Researcher: How does this 74-residue minibinder sit on its target, a bacterial Cupin 2 domain-containing protein?

Target: MNNSGNLFSAIPGSLPEELFEELMAGQGIKIERIVSKGHASPEGFWYDQPENEWVLVVKGAAKLRLWGEDEPVTLSAGSYINLPAHVKHRVEWTTEEEETIWLAIFY

Starting binder: REREIRRLMSEIERRLAALGREYSQERTYINLAFYMLPDGKLAARVRASSSEPEAAQELNRRAIQIVKEVLAGQ

Here is the predicted structure of the unmutated complex.
Amino acid sequence: MNNSGNLFSAIPGSLPEELFEELMAGQGIKIERIVSKGHASPEGFWYDQPENEWVLVVKGAAKLRLWGEDEPVTLSAGSYINLPAHVKHRVEWTTEEEETIWLAIFY
Amino acid sequence: REREIRRLMSEIERRLAALGREYSQERTYINLAFYMLPDGKLAARVRASSSEPEAAQELNRRAIQIVKEVLAGQ
Repeated sequence: MNNSGNLFSAIPGSLPEELFEELMAGQGIKIERIVSKGHASPEGFWYDQPENEWVLVVKGAAKLRLWGEDEPVTLSAGSYINLPAHVKHRVEWTTEEEETIWLAIFY
Repeated sequence: REREIRRLMSEIERRLAALGREYSQERTYINLAFYMLPDGKLAARVRASSSEPEAAQELNRRAIQIVKEVLAGQ
């Protein structure tokens, strides 16, 4: 059982797809590390999930599009957003210049 | 057309379930969401996660490949 870790460690040198790592799961809560580098949601896809999601960008940069909003939400290191259940959103862009490390909490 | 869409969805679900069983010893799961493109074609978003980063990457890669293979015949 691993009770400690480092979000910056063990990042694969190649990310053809995003990395989704479960860090912890309990009753009513799940915590994931997500690692992106230039990845974005596929055309036409919108997340519409049953869980609330609070997500922090630890490193990197991203743009998140909320359904019906004129402007995306720009996220940089230290930025966070809470996405209530069923709020439609998609990842419009993540930087290719470095890894974007997300800490996501589903509750 | 509906019957063909249901057949494609069922095939994807079947193959992803089999894939998930190969990783039954890790804490893993596969999320699958179907949606329709503007031209009426079926699309799917799949993501796989694991408590083991290497398994997460491999599972995700293989899951995406399955979806691509099944949907390629539309």

Modeller: All structures and binding effects here are computed predictions, not experimental findings. The binder's second strand pairs with the target, S50 making backbone hydrogen bonds to target F20 and E22. Binder Y35 and R45 lie against target F45, while binder R27, R45 and R47 form salt bridges with target E22, E18 and E32, respectively. The binder's second helix rests along the target loop containing P12 and E17.

Researcher: What does A33→Q do in the first strand?

Modeller: The mutant is more likely to bind, by the model, and becomes the parent for further edits. Alanine hardly reaches target F45. Glutamine lies against that ring and hydrogen-bonds to the backbone of target W46 and D48, so both its length and its amide probably help.

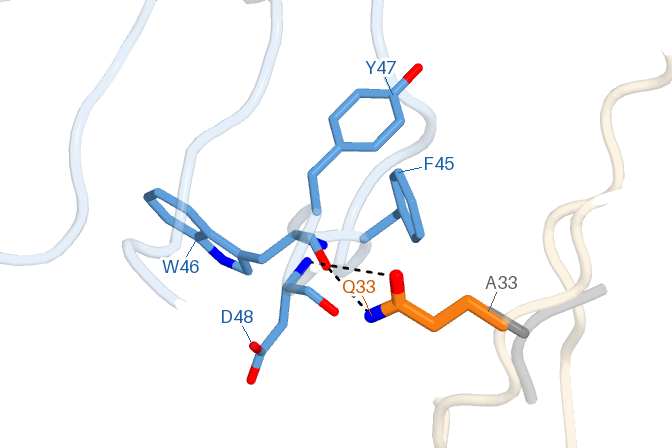
A33→Q near target F45, W46, Y47 and D48, with the old side chain gray, the new one orange and target residues blue. Each close-up shows one of several predicted models, with close polar atoms joined by dashes; the text follows the consensus of the predictions, so the two can differ.

Researcher: And S50→N, in the second strand?

Modeller: Predicted binding becomes far less likely, so serine stays. The backbone hydrogen bonds to target F20 and E22 disappear, although binder Y29 gains contact with target E22. Asparagine may fit poorly where the strands pair so closely.

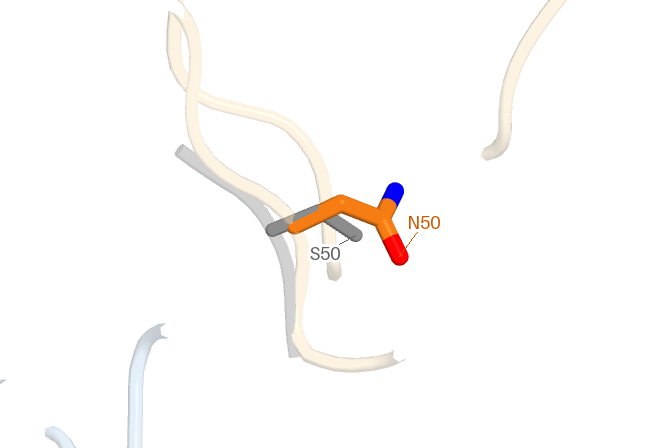
S50→N, with no target residue near enough to be drawn.

Researcher: What about R45→H + Q57→L?

Modeller: By the model, this mutant is far more likely to bind, and it becomes the parent. Histidine gives up the salt bridge to target E18 and the hydrogen bond to Y47, but nestles against target P42, F45 and Y47. On the second helix, leucine keeps target P12 and trades a hydrogen bond to the S14 backbone for contact with L19. Both edits plausibly suit these largely nonpolar patches, but neither can be credited alone.

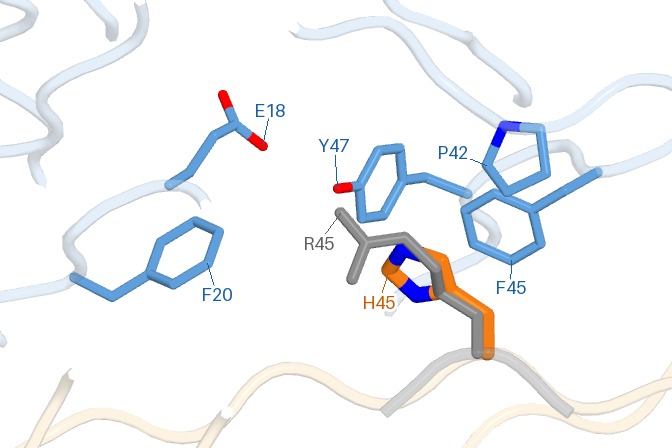
R45→H among target E18, F20, P42, F45 and Y47.

Researcher: How does R27→I + Q33→Y fare?

Modeller: It is less likely to bind, by the model, and is dropped. Isoleucine in the binder's loop loses the salt bridge to target E22. Tyrosine still touches target F45 and Y47 but lacks glutamine's hydrogen bonds. Either loss could be responsible.

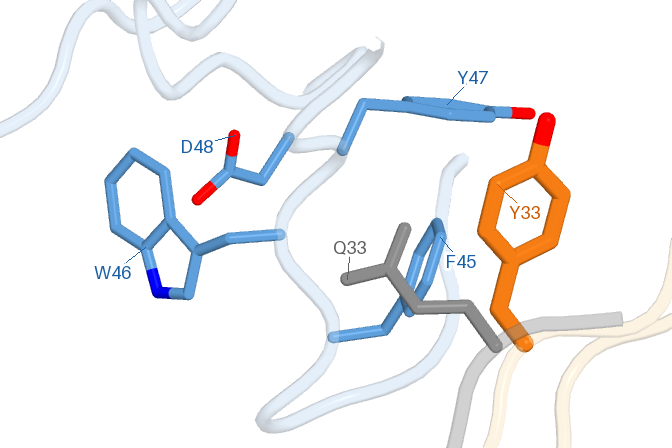
Q33→Y beside target F45, W46, Y47 and D48.

Researcher: What of the loop edit S51→N?

Modeller: The predicted chance of binding is about the same, and the parent stands. Both side chains only graze target E21 and E22.

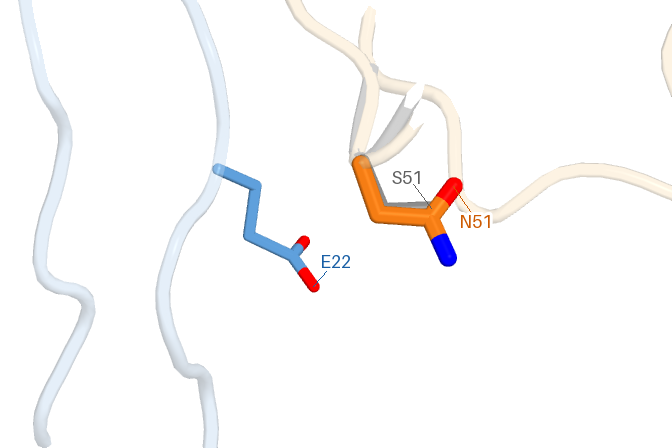
S51→N near target E22.

Researcher: And S50→A?

Modeller: The model finds it about as likely to bind, so the parent is kept. Alanine preserves the backbone bonds to target F20 and E22, suggesting that a small residue suffices without the hydroxyl. Binder L57 and N60 gain contact with target L15 and F20, respectively, to no evident benefit.

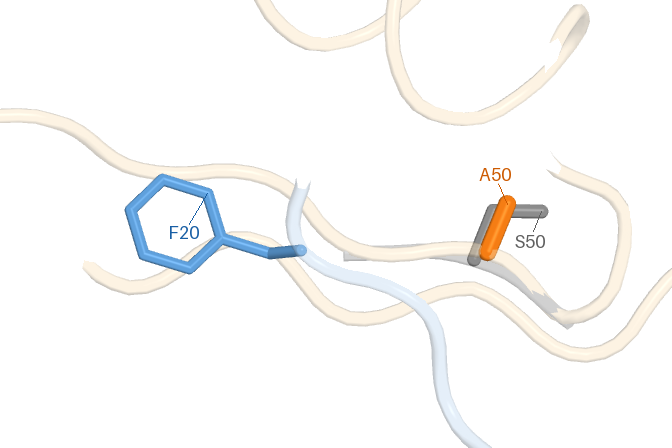
S50→A beside target F20.

Researcher: What happens with Q33→N + N60→Q?

Modeller: The modelled likelihood of binding hardly moves, and neither edit is retained. The shorter asparagine keeps target F45 but loses the hydrogen bonds to W46 and D48. On the second helix, glutamine reaches target E17, which binder N60 only brushed. A gain might be offsetting a loss, but the pair cannot show that.

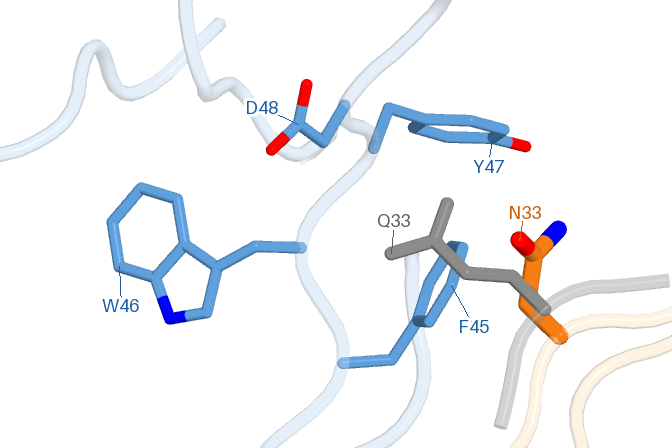
Q33→N with target F45, W46, Y47 and D48.

Researcher: How about P53→A, in the second helix?

Modeller: Binding is predicted to be about equally likely, and proline stays. Alanine holds on to target L19 and loses E21, so that contact seems dispensable.

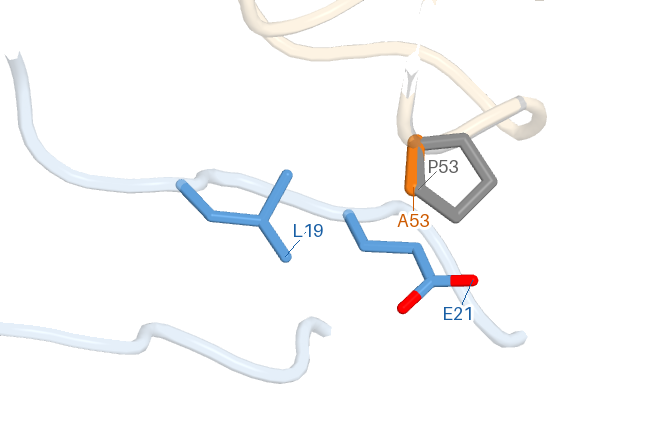
P53→A near target L19 and E21.

Researcher: And Q33→V + H45→L?

Modeller: This mutant is far less likely to bind, by the model, and is set aside. Both new residues touch target F45 but lose Y47, and valine cannot replace glutamine's hydrogen bonds. Hydrophobicity alone appears insufficient for this aromatic loop.

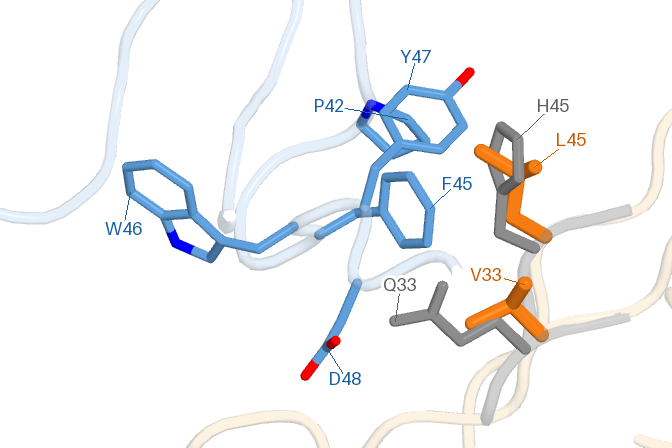
Q33→V + H45→L against target P42, F45, W46, Y47 and D48.

Researcher: What does E54→P + A56→D do?

Modeller: The model makes binding far less likely, so the parent stands. The original residues only skim target P12, L19 and F20, and the mutant cannot be placed reliably, leaving no contacts to compare. Proline might disturb the second helix, or aspartate might put a charge beside nonpolar side chains.

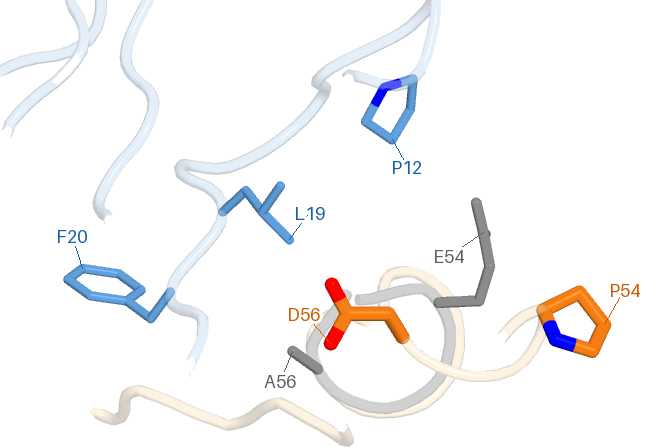
E54→P + A56→D with target P12, L19 and F20.

Researcher: What about Y29→S + S50→A?

Modeller: The pair is more likely to bind, by the model, and gives the new parent. Alanine again preserves the strand pairing, with the same added contacts at binder L57 and N60. Since it was neutral alone, the gain presumably comes from Y29→S or the combination. The contacts do not explain it: tyrosine and serine at this first-strand position both scarcely reach target K30.

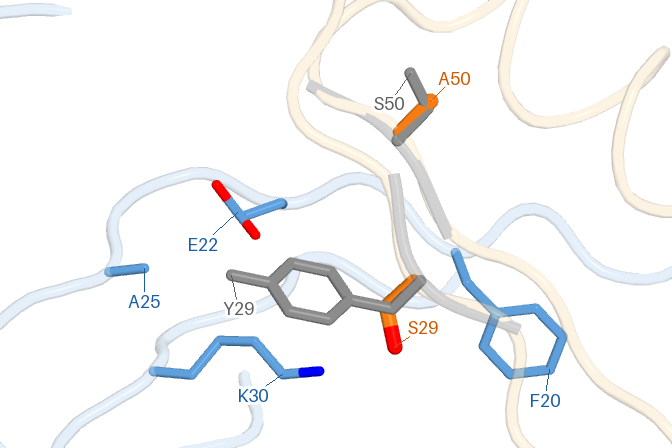
Y29→S + S50→A near target F20, E22, A25 and K30.

Researcher: And H45→E?

Modeller: Binding is less likely in the prediction, and histidine stays. Glutamate retains target P42 and F45 but loses Y47. A negative charge probably suits these rings less well than histidine does.

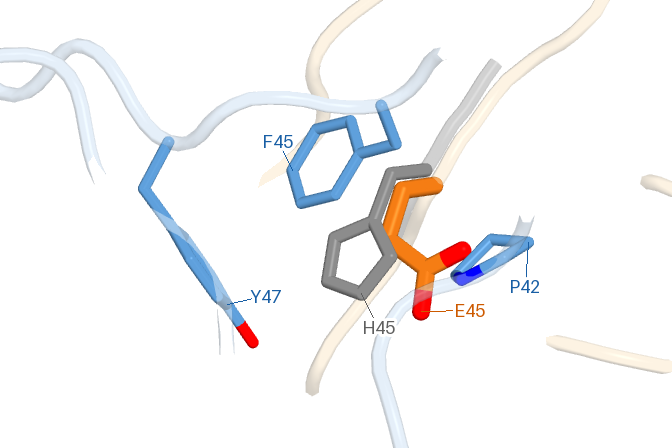
H45→E facing target P42, F45 and Y47.

Researcher: How does H45→L + N60→Y compare?

Modeller: The model rates it far less likely to bind, and it is dropped. Leucine here keeps target P42, F45 and Y47. Tyrosine meets target E17 but forfeits asparagine's contact with F20 and its hydrogen bond to the E18 backbone. Binder Q33 also loses its bond to target D48. The blame cannot be divided between the edits.

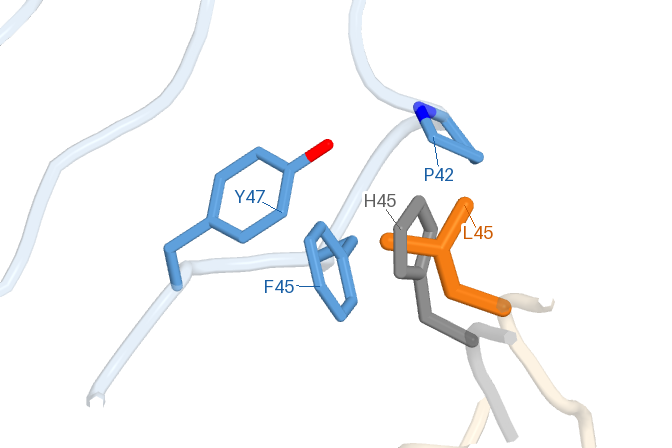
H45→L beside target P42, F45 and Y47.

Researcher: What of Q33→I + L57→E?

Modeller: Its predicted chance of binding is far lower, so the parent remains. Isoleucine keeps only target F45, with no hydrogen bonds. Glutamate keeps target P12 but loses L15 and L19, as might be expected of a charge facing leucines. A new salt bridge from binder K68 to target E17 does not compensate.

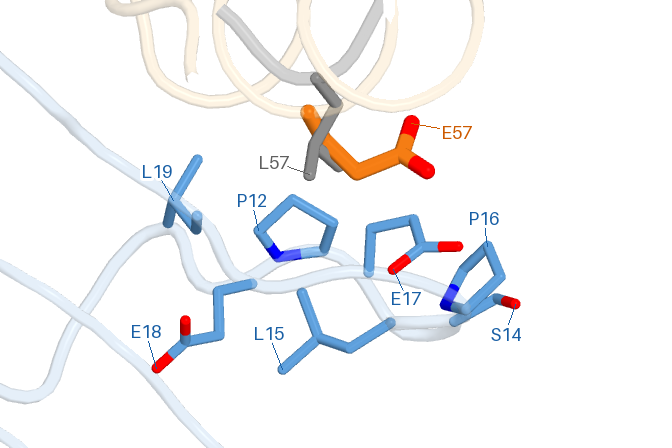
L57→E along target P12 and S14 through L19.

Researcher: And R27→K + S49→N?

Modeller: By the model it is less likely to bind, and neither edit is kept. Lysine has arginine's charge yet loses the salt bridge to target E22, perhaps through shorter reach. In the second strand, asparagine matches serine's contact with target F20 and hydrogen bond to E32. That points toward the lysine without isolating it.

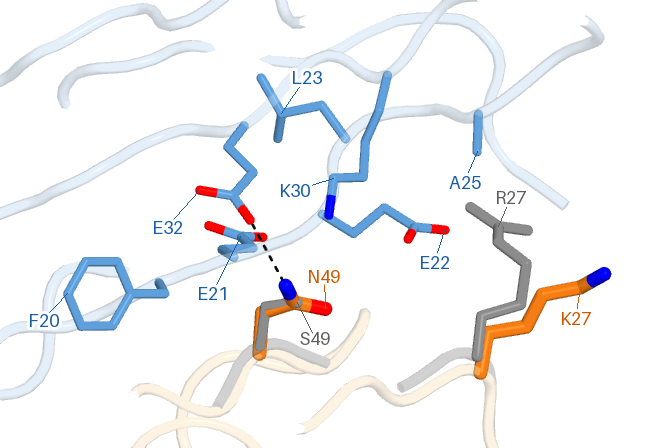
R27→K + S49→N near target F20, E22, K30 and E32.

Researcher: What happens with A56→V + L57→V?

Modeller: Modelled binding becomes far less likely, and the parent stands. Binder V56 gains contact with target L19 and F20, but V57 keeps only target P12, and binder N60 loses its hold on target E18 and F20. Added bulk at one position or lost reach at the other may unsettle the helix.

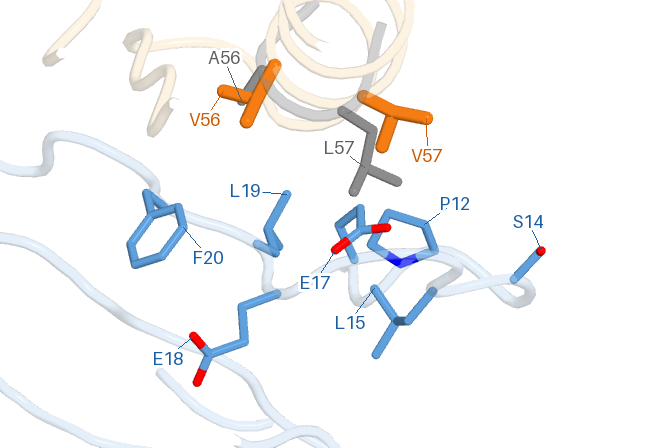
A56→V + L57→V near target P12, L15, E18, L19 and F20.

Researcher: Which design is best overall?

Modeller: The one carrying Y29→S + A33→Q + R45→H + S50→A + Q57→L. By the model it is far more likely to bind than the start, and its interface is predicted with confidence.

Final binder: REREIRRLMSEIERRLAALGREYSQERTSINLQFYMLPDGKLAAHVRASASEPEAALELNRRAIQIVKEVLAGQ

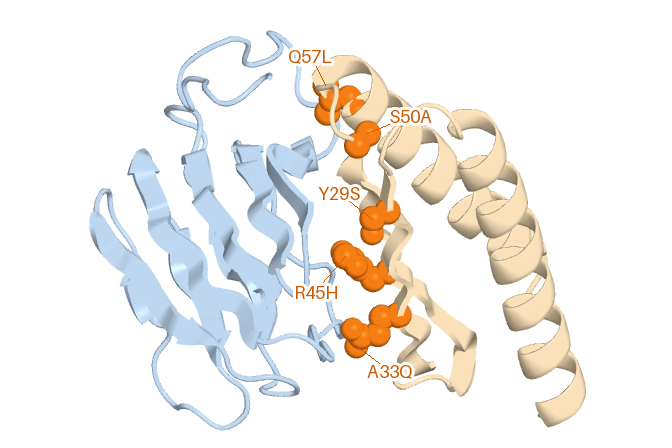
The final complex, target pale blue and binder pale orange, with side chains that differ from the start as orange spheres.

Researcher: What does this target want from a binder?

Modeller: The predictions favor a strand paired with target F20 and E22, with small alanine or serine at binder position 50. Around it, the best design keeps binder R27 bridging to target E22, and binder R47 and S49 engaging target E32. Serine is favored at binder position 29, at least alongside A50.

At the target's aromatic loop, they favor binder Q33, whose amide reaches the backbone, and H45, whose ring lies against target P42, F45 and Y47. On the helix, they favor nonpolar L57 against target P12, L15 and L19, with small A56 and an amide at 60, though that evidence comes from paired edits.

They disfavor asparagine at binder position 50 and glutamate at 45. With less certainty about each edit, they also disfavor hydrophobic replacements for Q33 or H45, replacing R27, and an acidic residue or valine at 56 or 57.